The target was a Roadblock/LAMTOR2 domain-containing protein from unclassified Theionarchaea.

Target sequence: MLDVNRFLTKVPGVNGVFLMKNNRIVQSTFKKDVDILLKDLSLITEALKEKYGTVQKISMSGDRNLFFFYHKNMILGIEGDRTISLPLLNIQARVFFKKIDESNQ

Starting minibinder sequence: HKRKKRIIIIFKSSKKDDDDDDPVYEFFFIVEGDGDKEKLDPDIFKLLKKFYKRFLKLFGKPPKPHYKFRVEIDLDTDDDN

The predicted pose of the binder on its target:
Amino acid sequence: MLDVNRFLTKVPGVNGVFLMKNNRIVQSTFKKDVDILLKDLSLITEALKEKYGTVQKISMSGDRNLFFFYHKNMILGIEGDRTISLPLLNIQARVFFKKIDESNQ
Amino acid sequence: HKRKKRIIIIFKSSKKDDDDDDPVYEFFFIVEGDGDKEKLDPDIFKLLKKFYKRFLKLFGKPPKPHYKFRVEIDLDTDDDN
């Protein structure tokens, strides 16, 4: 129902998605173990919070693109190619989190 | 004043030298906020660089002509909203 696989069909160029909640992966389309990346991401997030502020989004753009959307205790991670539409991805991420919030009420 | 902060880091490979997967990187960073520009903490920069390199190893090697990638981080420094 509220399944991260929706990003693979709704946003062209998305190759992989994970959802992290409370520092644990709860959904992932990746075949490989990404836990070591989550440890690194948590370190970056805490360091940024102490120095600059609370992270809302991280975008890494290059030959491969990485996006992290932060919402409450959740992080949505998306990997995509160069054709990905960031405006469309932003909309879909916002819709995704809004629907999760509505389901938890 | 309520402010959002954006950190922009640009990594640019300028050469394809003697190391296969270690291009020479030039970087530029801008920290945008409601005030003077701030230096990016070098330790945070190293963490971001390490994270991106590790990600590429897991899901694909960096391309040899690795000319540019951009990191943009959006943060809230004030939560009065």
């Amino acid at each position: 129902m509220l399944d991260v696989n929706r990003f693979l069909t709704k946003v062209p160029g998305v190759n992989g998605v994970f959802l992290m909640k409370n520092n644990r992966i709860v959904q992932s389309t990746f075949k490989k173990d990404v836990d070591i990346l989550l440890k690194d991401l948590s370190l970056i997030t805490e360091a940024l919070k102490e120095k600059y502020g609370t992270v809302q989004k991280i975008s890494m753009s290059g030959d491969r693109n990485l996006f992290f959307f932060y919402h409450k205790n959740m992080i949505l991670g998306i990997e995509g190619d160069r054709t990905i539409s960031l405006p469309l991805l932003n909309i879909q991420a916002r819709v995704f989190f809004k629907k999760i919030d509505e389901s938890n009420q | 004043h309520k402010r959002k902060k954006r950190i922009i880091i640009i990594f640019k490979s300028s050469k394809k030298d003697d190391d296969d997967d270690d291009p020479v990187y030039e970087f530029f960073f801008i920290v945008e906020g409601d005030g003077d520009k701030e230096k990016l903490d070098p330790d945070i920069f190293k963490l971001l660089k390490k994270f991106y390199k590790r990600f590429l190893k897991l899901f694909g090697k960096p391309p040899k002509p690795h000319y540019k990638f951009r990191v943009e981080i959006d943060l809230d420094t004030d939560d009065d909203n």

Every structure and outcome described here came from computational prediction, not from measurement in an assay.

In the first trial, the binder replacements Ile44 to Leu, Ile73 to Gln and Asp74 to Leu made predicted affinity fall sharply. Binder Ile44 had rested on target Ala47, Leu48 and Tyr52, Ile73 on target Leu48 and Ile58, and Asp74 had paired its backbone with target Gln56 and Lys57. The variant could not be placed reliably on the target, so a polar glutamine in a hydrophobic site was only one possible cause. The starting design remained the parent sequence, the best so far and the basis for the next comparison.

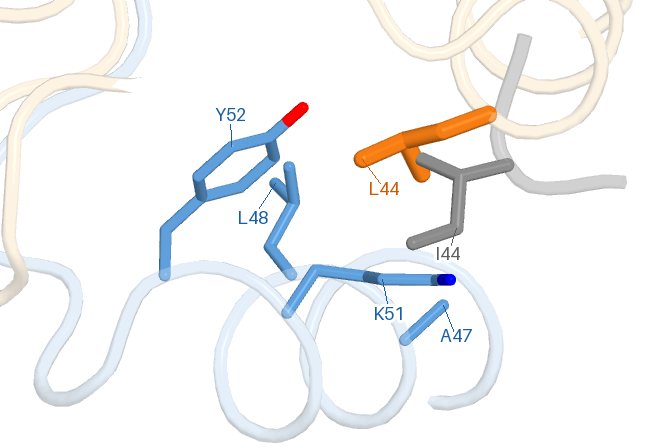
Binder Ile44 to Leu, with the old side chain in gray, the new one in orange, and target Ala47, Leu48, Lys51 and Tyr52 in blue. The close-ups each come from a single predicted structure, whose polar contacts are dashed; the text follows the consensus of the predictions, so the two can differ.

Trial 2 combined Arg54 to Tyr, Leu56 to Glu and Arg70 to Leu, and computed binding went down. On the binder's helix, position 54 lost its salt bridge to target Asp40, and position 56 no longer lay against target Arg64. On the binder's second strand, Leu70 kept the backbone hydrogen bond to target Ser61, which made the helix replacements the likelier causes. None was kept.

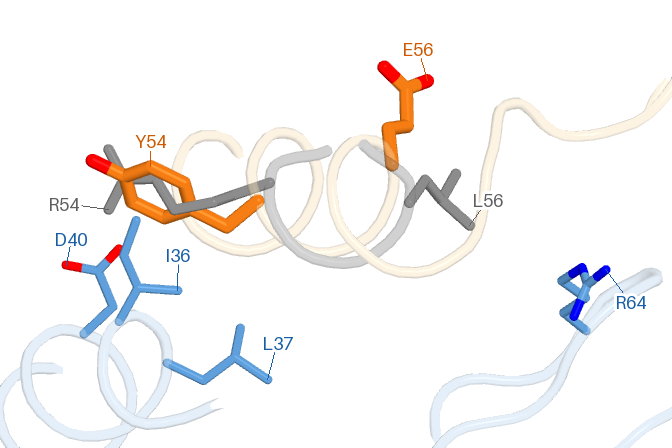
Binder Arg54 to Tyr and Leu56 to Glu, beside target Ile36, Leu37, Asp40 and Arg64.

With Leu40 to Phe and Phe59 to Arg in trial 3, predicted affinity rose. From a binder loop, Phe40 reached target Leu48 as well as Tyr52. On the helix, Arg59 retained contact with target Phe30 and formed a salt bridge with target Glu79, although it lay near the target's positively charged Arg64. Either the broader hydrophobic contact or the charge pair may have helped, and both replacements entered the parent sequence.

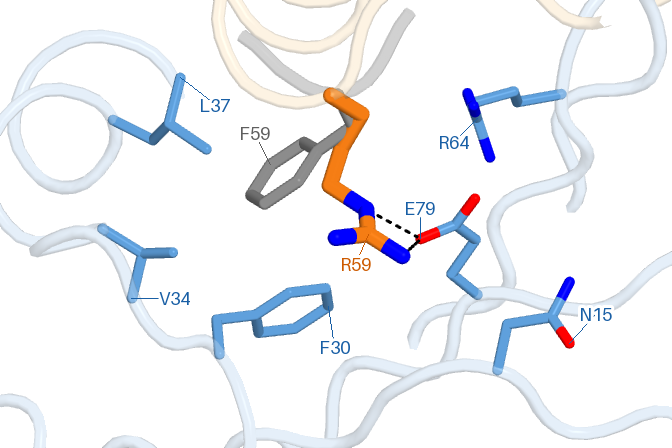
Binder Phe59 to Arg, among target Phe30, Val34, Arg64 and Glu79.

Trial 4 introduced Leu47 to Ile, Phe55 to Gln and Asp74 to Glu, and predicted affinity was lower. The ring of binder Phe55 had lain among target Phe30, Leu37, Leu66 and Glu79. Glutamine hydrogen-bonded to target Arg64 but covered less of this largely hydrophobic patch. That loss probably outweighed a new salt bridge from binder Glu74 to target Lys57, and the parent sequence stood.

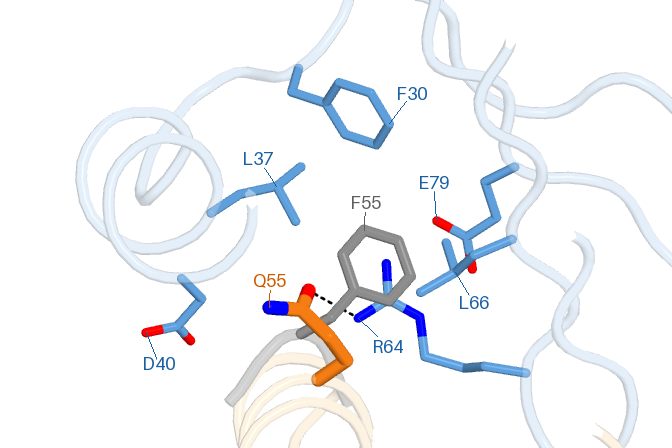
Binder Phe55 to Gln, with target Phe30, Leu37, Arg64, Leu66 and Glu79.

Arg54 to Leu and His66 to Ala, in trial 5, left computed binding about the same and were not kept. Binder Leu54 touched target Ile36 and Leu37, while binder Lys50 took over the salt bridge to target Asp40, perhaps compensating for the arginine. In the loop, Ala66 preserved the hydrogen bond to target Asp63, which came from the binder's backbone.

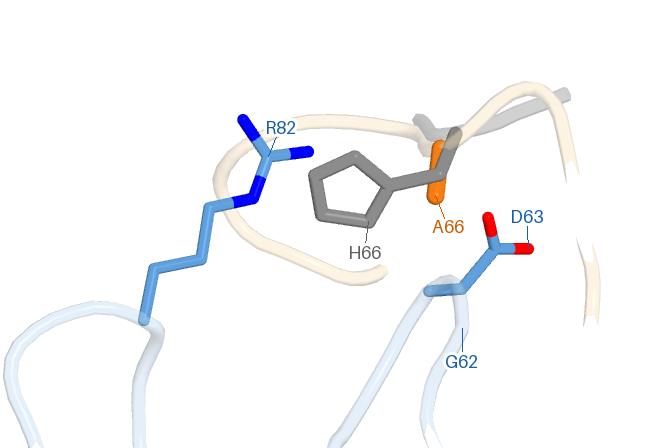
Binder His66 to Ala, near target Gly62, Asp63 and Arg82.

Trial 6 brought together Phe40 to Ala, Phe55 to His, Arg59 to Lys and Ile73 to Ala, and computed binding went down steeply. Binder Ala40 and Lys59 made no lasting contact, and Ala73 only grazed the target where isoleucine had met its Leu48 and Ile58. His55 left target Phe30 and Leu66 and hydrogen-bonded to target Asp40. With hydrophobic contacts and a salt bridge lost together, no single replacement could be blamed, and all were discarded.

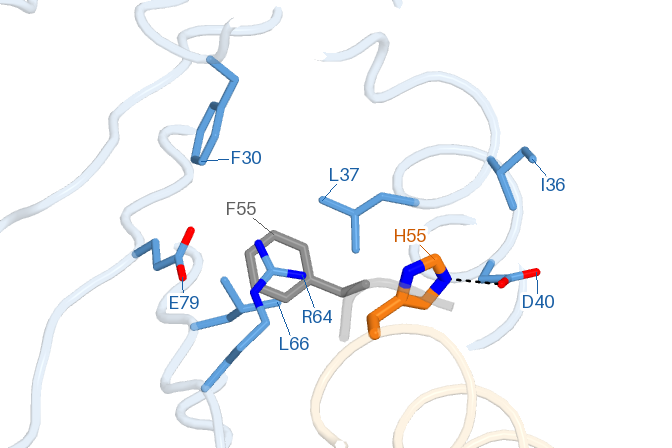
Binder Phe55 to His, with target Phe30, Ile36, Leu37, Asp40 and Leu66.

After Ile7 to Pro, Leu58 to Ile, His66 to Asn and Phe69 to Ala in trial 7, predicted affinity fell. The binder shifted, and its positions 7 and 40 lost target Tyr52, although Ile58 met target Asp33, Val34 and Leu37. Proline lacks the amide hydrogen used in strand pairing and may have disturbed the binder's first strand. Phe69 had scarcely met the target but might have supported the fold. The parent sequence was retained.

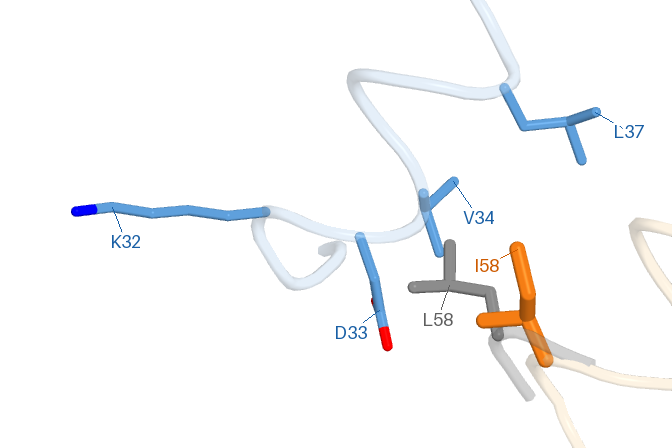
Binder Leu58 to Ile, beside target Lys32, Asp33, Val34 and Leu37.

Trial 8 tested Phe55 to Trp, Lys61 to Val and Glu72 to Ile, and computed binding went up. The larger ring of Trp55 kept target Phe30, Leu37 and Leu66, added target Phe18 and Val34, and hydrogen-bonded to target Glu79. An indole offers both a broad nonpolar face and a hydrogen bond donor, which seemed to suit this patch.

The gain could not be assigned to tryptophan alone. Binder Val61 met target Arg64 where lysine had made no stable contact, and binder Lys64 gained a salt bridge to target Asp63. Ile72 kept the backbone pairing with target Ser59. All three replacements joined the parent sequence.

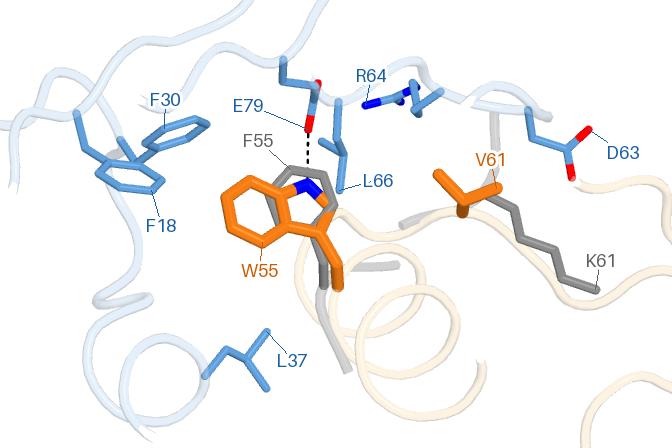
Binder Phe55 to Trp and Lys61 to Val, with target Phe18, Phe30, Leu37, Arg64, Leu66 and Glu79.

In trial 9, Lys5 to Val, Asp22 to Asn and Asp76 to Glu left predicted affinity essentially unchanged. Binder positions 5 and 22 had little or no contact with the target before or after. Glu76 gave up a hydrogen bond to target Gln56 but still lay against it and kept its backbone pairing with target Thr54, suggesting that the lost bond mattered little. The variant was set aside.

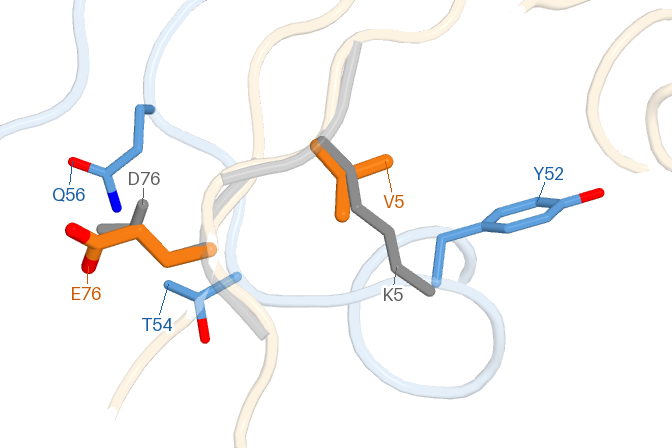
Binder Asp76 to Glu and Lys5 to Val, near target Tyr52, Thr54 and Gln56.

Ile44 to Val, Leu48 to Ala and Lys64 to Glu gave a lower predicted affinity in trial 10. Binder Val44 no longer reached target Ala47 or Tyr52, and binder Ala48 only brushed target Ile44. Binder Glu64 put a negative charge beside target Asp63, where there had been a salt bridge. Thinner packing and charge repulsion were both plausible costs, and the replacements were dropped.

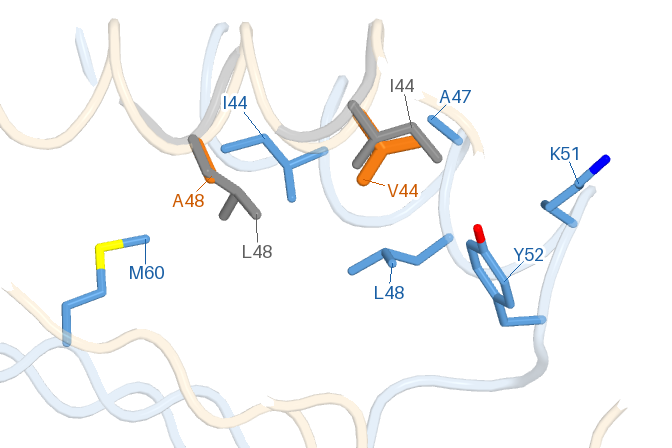
Binder Ile44 to Val and Leu48 to Ala, facing target Ile44, Ala47, Leu48, Tyr52 and Met60.

Trial 11 paired Phe51 to Leu with Val71 to Thr, and computed binding held about level. On the helix, Leu51 still met target Leu37, Ile44 and Phe68, though not Leu41 or Met60. Thr71 also loosened the contact with target Met60, but binder Leu48 now reached that methionine and may have made up the difference. The parent sequence stayed as it was.

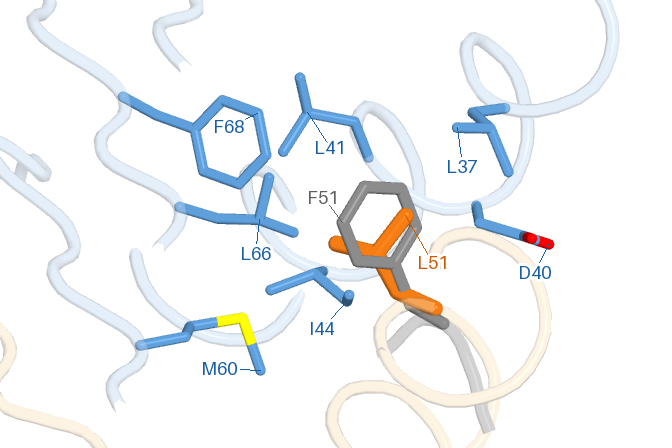
Binder Phe51 to Leu, among target Leu37, Leu41, Ile44, Met60 and Phe68.

When trial 12 introduced Leu47 to Ile, Arg70 to Leu and Leu75 to Pro, predicted affinity fell a long way. Binder Leu75 had lain along the target from Tyr52 to Val55, whereas proline only skimmed target Tyr52. Ile47 still met target Ile44, but the binder moved, and its position 70 paired with target Ser59 instead of Ser61. Proline probably disrupted the alignment of the paired strands, and the variant was rejected.

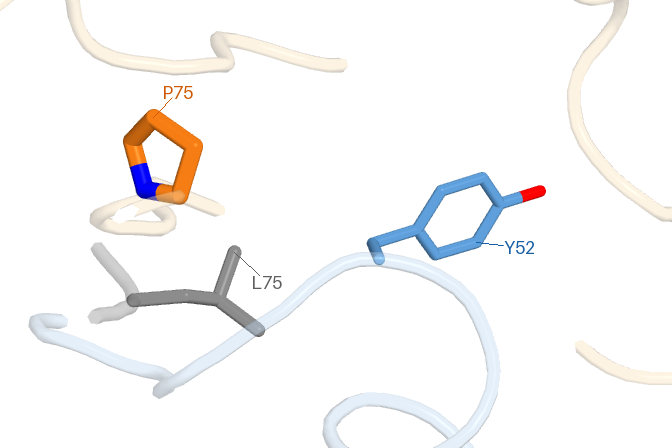
Binder Leu75 to Pro near target Tyr52, with the old binder superimposed on the new pose.

Trial 13 comprised Ile7 to Lys, Ile44 to Val, Leu58 to Phe and Asp74 to Gln, and computed binding went down. Binder Phe58 touched more of the target than leucine had, and Gln74 preserved its backbone pairing. However, binder positions 7 and 44 both lost target Tyr52. Together with trials 7 and 10, this suggested that hydrophobic cover around that tyrosine mattered. Nothing was carried forward.

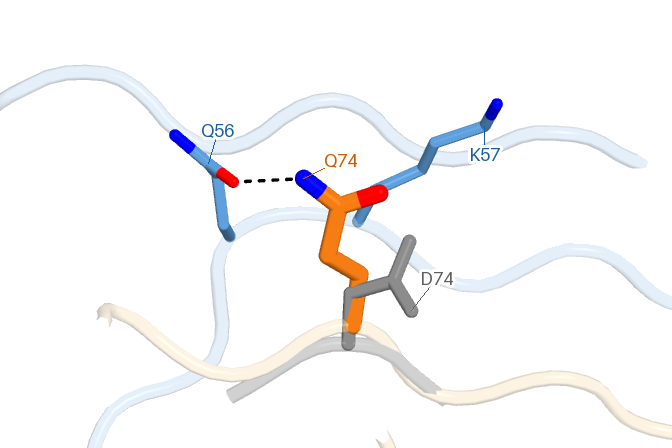
Binder Asp74 to Gln, alongside target Gln56 and Lys57.

With Leu47 to Gly and Ile73 to Leu in trial 14, predicted affinity hardly moved. Leu73 met target Leu48 and Ile58 just as isoleucine had. Gly47 nearly lost target Ile44, and binder Phe40 came away from target Leu48 and Tyr52, so those contacts appeared dispensable in this variant. The parent sequence was again retained.

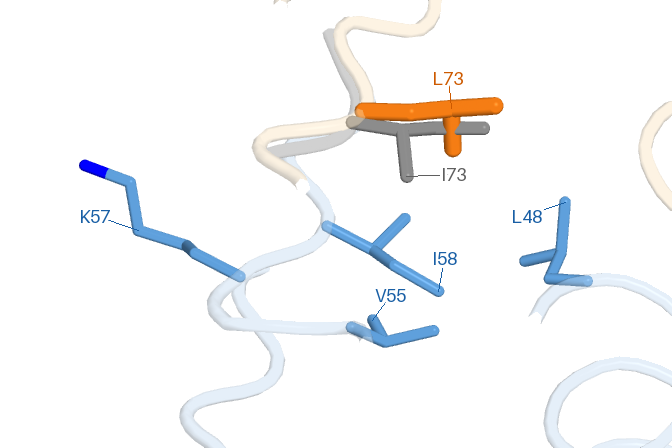
Binder Ile73 to Leu, with target Leu48, Val55, Lys57 and Ile58.

In trial 15, Ile44 to Tyr, Leu47 to Val and Val71 to Ser gave a far lower predicted affinity. Binder Tyr44 met target Lys51 in place of Tyr52, Val47 stayed on target Ile44, and Ser71 lost target Met60. The binder settled differently, with its Phe28 and Ile30 now pairing with the target strand. Extra bulk at position 44 or a small polar residue at 71 may have undermined the earlier arrangement. The set was discarded.

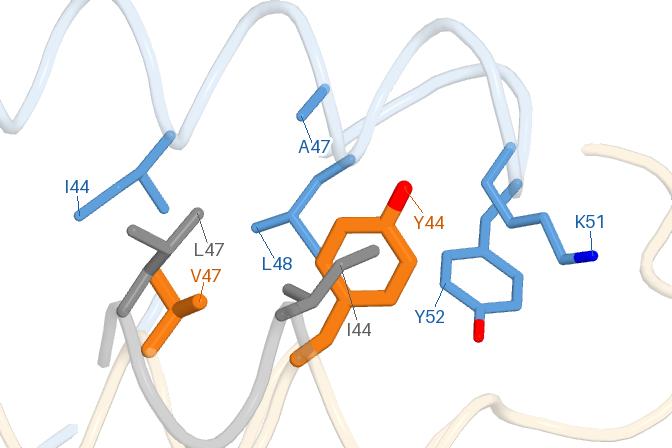
Binder Ile44 to Tyr and Leu47 to Val, facing target Ile44, Ala47, Leu48, Lys51 and Tyr52.

Leu48 to Tyr and Arg54 to Val, in trial 16, sent computed binding down sharply and were not kept. Binder Tyr48 reached beyond target Ile44 to target Leu48, Ile58 and Met60, while binder Leu75 lost target Gly53 and Thr54. Val54 gave up the salt bridge to target Asp40, and unlike in trial 5, no lysine took it over. That loss, valine's poor fit to helices or crowding by tyrosine could each have contributed.

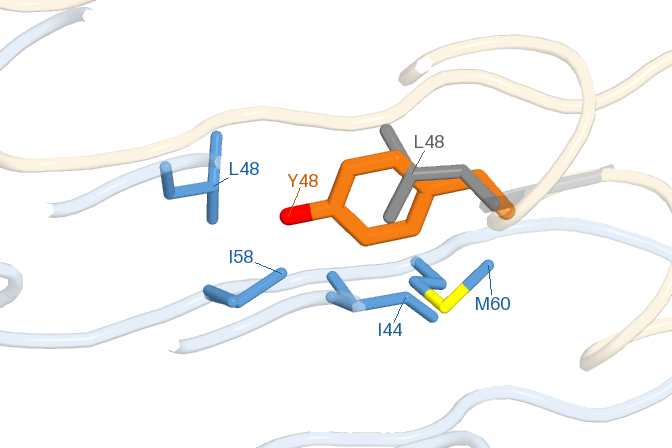
Binder Leu48 to Tyr, among target Ile44, Leu48, Ile58 and Met60.

Trial 17 combined Phe40 to Val, Asp41 to Trp and Arg70 to Thr, with no appreciable change in predicted affinity. Val40 made only glancing contact with target Tyr52. Trp41 lay against target Lys51, without the aspartate's salt bridge to it or hydrogen bond to target Tyr52, and Thr70 stayed paired with target Ser61. The contacts did not explain why these losses cost so little. The parent sequence stood.

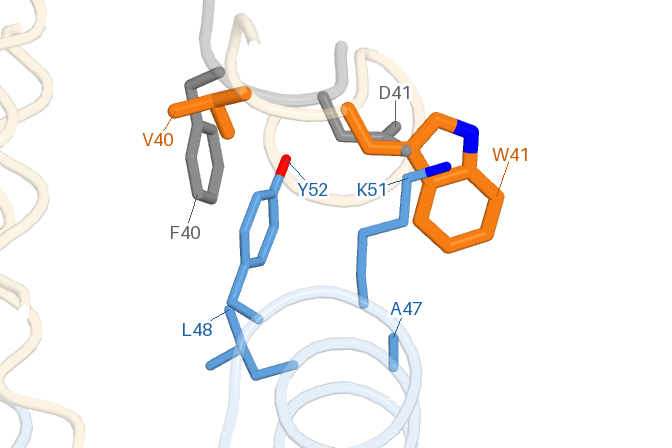
Binder Asp41 to Trp and Phe40 to Val, near target Ala47, Leu48, Lys51 and Tyr52.

After Ile7 to Ser and Ile72 to Ser in trial 18, predicted affinity fell. Ser7 lost target Tyr52, like the other replacements at that position. Ser72 kept its backbone bond to target Ser59, but binder Leu75 slipped off target Gly53 and Thr54. Serine is less hydrophobic than isoleucine and less inclined to form strands, and either property might have mattered. Neither replacement was kept.

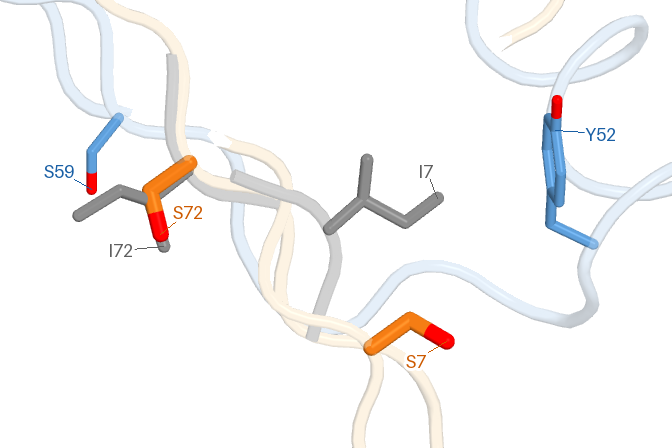
Binder Ile72 to Ser and Ile7 to Ser, with target Tyr52 and Ser59.

Trial 19 tested Leu47 to Ala, Leu58 to Val, Ile73 to Leu and Asp76 to Glu, and predicted affinity was higher. Ala47 and Leu73 kept their predecessors' partners, and Glu76 behaved as in trial 9. Val58 added target Asp33 and Val34 to the contact with target Leu37, and binder Lys5 gained a hydrogen bond to the backbone of target Tyr52. These additions may have helped, but Ile58 had met the same residues in the unfavorable trial 7, so the source of the gain remained uncertain. All four replacements were adopted.

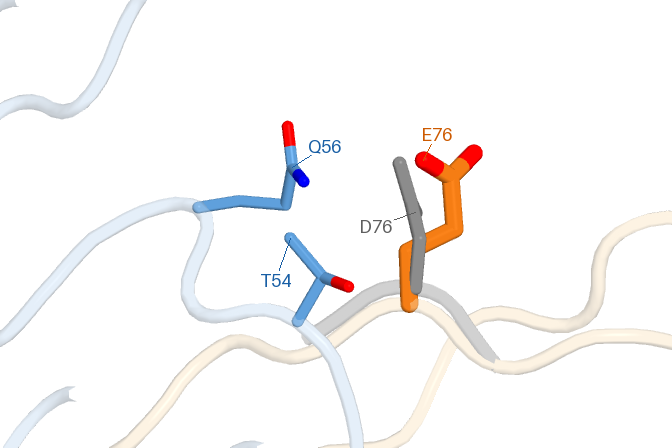
Binder Asp76 to Glu, beside target Thr54 and Gln56.

The best design overall carried the replacements from trials 3, 8 and 19, and its predicted affinity was far higher than that of the starting design, with a confidently modelled interface.

Final sequence: HKRKKRIIIIFKSSKKDDDDDDPVYEFFFIVEGDGDKEKFDPDIFKALKKFYKRWLKVRGVPPKPHYKFRVILDLETDDDN

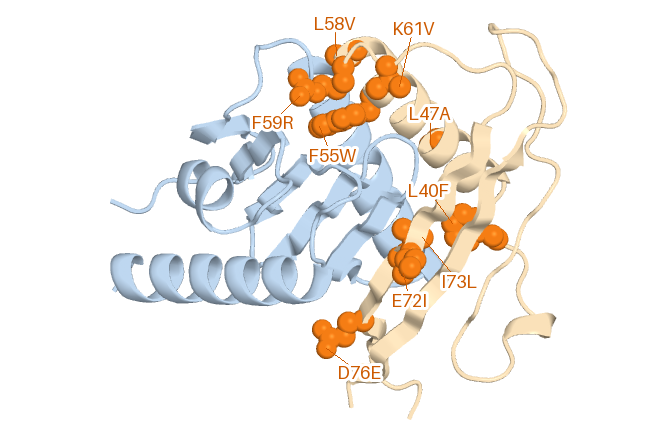
The final complex, with the target in pale blue, the binder in pale orange and the side chains that differ from the start as orange spheres.

Taken together, the predictions favored a binder that paired a strand with target Thr54 to Ser61 and laid a helix over the neighboring hydrophobic surface, although preferences at single positions were inferred from grouped replacements. Binder positions 70, 72, 74 and 76 bonded mainly through the backbone and allowed some variety. The side chains between them did best when aliphatic: valine at 71 (threonine was tolerated), isoleucine or leucine at 73, and leucine at 75.

On the binder's helix, the predictions favored isoleucine at 44, leucine at 48, phenylalanine or leucine at 51, and a large aromatic at 55, with Trp55 and Arg59 both engaging target Glu79. Small side chains sufficed at 47 and 58. They also favored binder Ile7 against target Tyr52, Val61 against target Arg64, and positive partners for target Asp40 and Asp63. The features to avoid, each associated with lower computed binding, were proline in the binder's strands, polar residues at 7 or 55, glutamine or alanine at 73, serine at 71 or 72, smaller or much bulkier side chains at 44 and 48, and a negative charge facing target Asp63.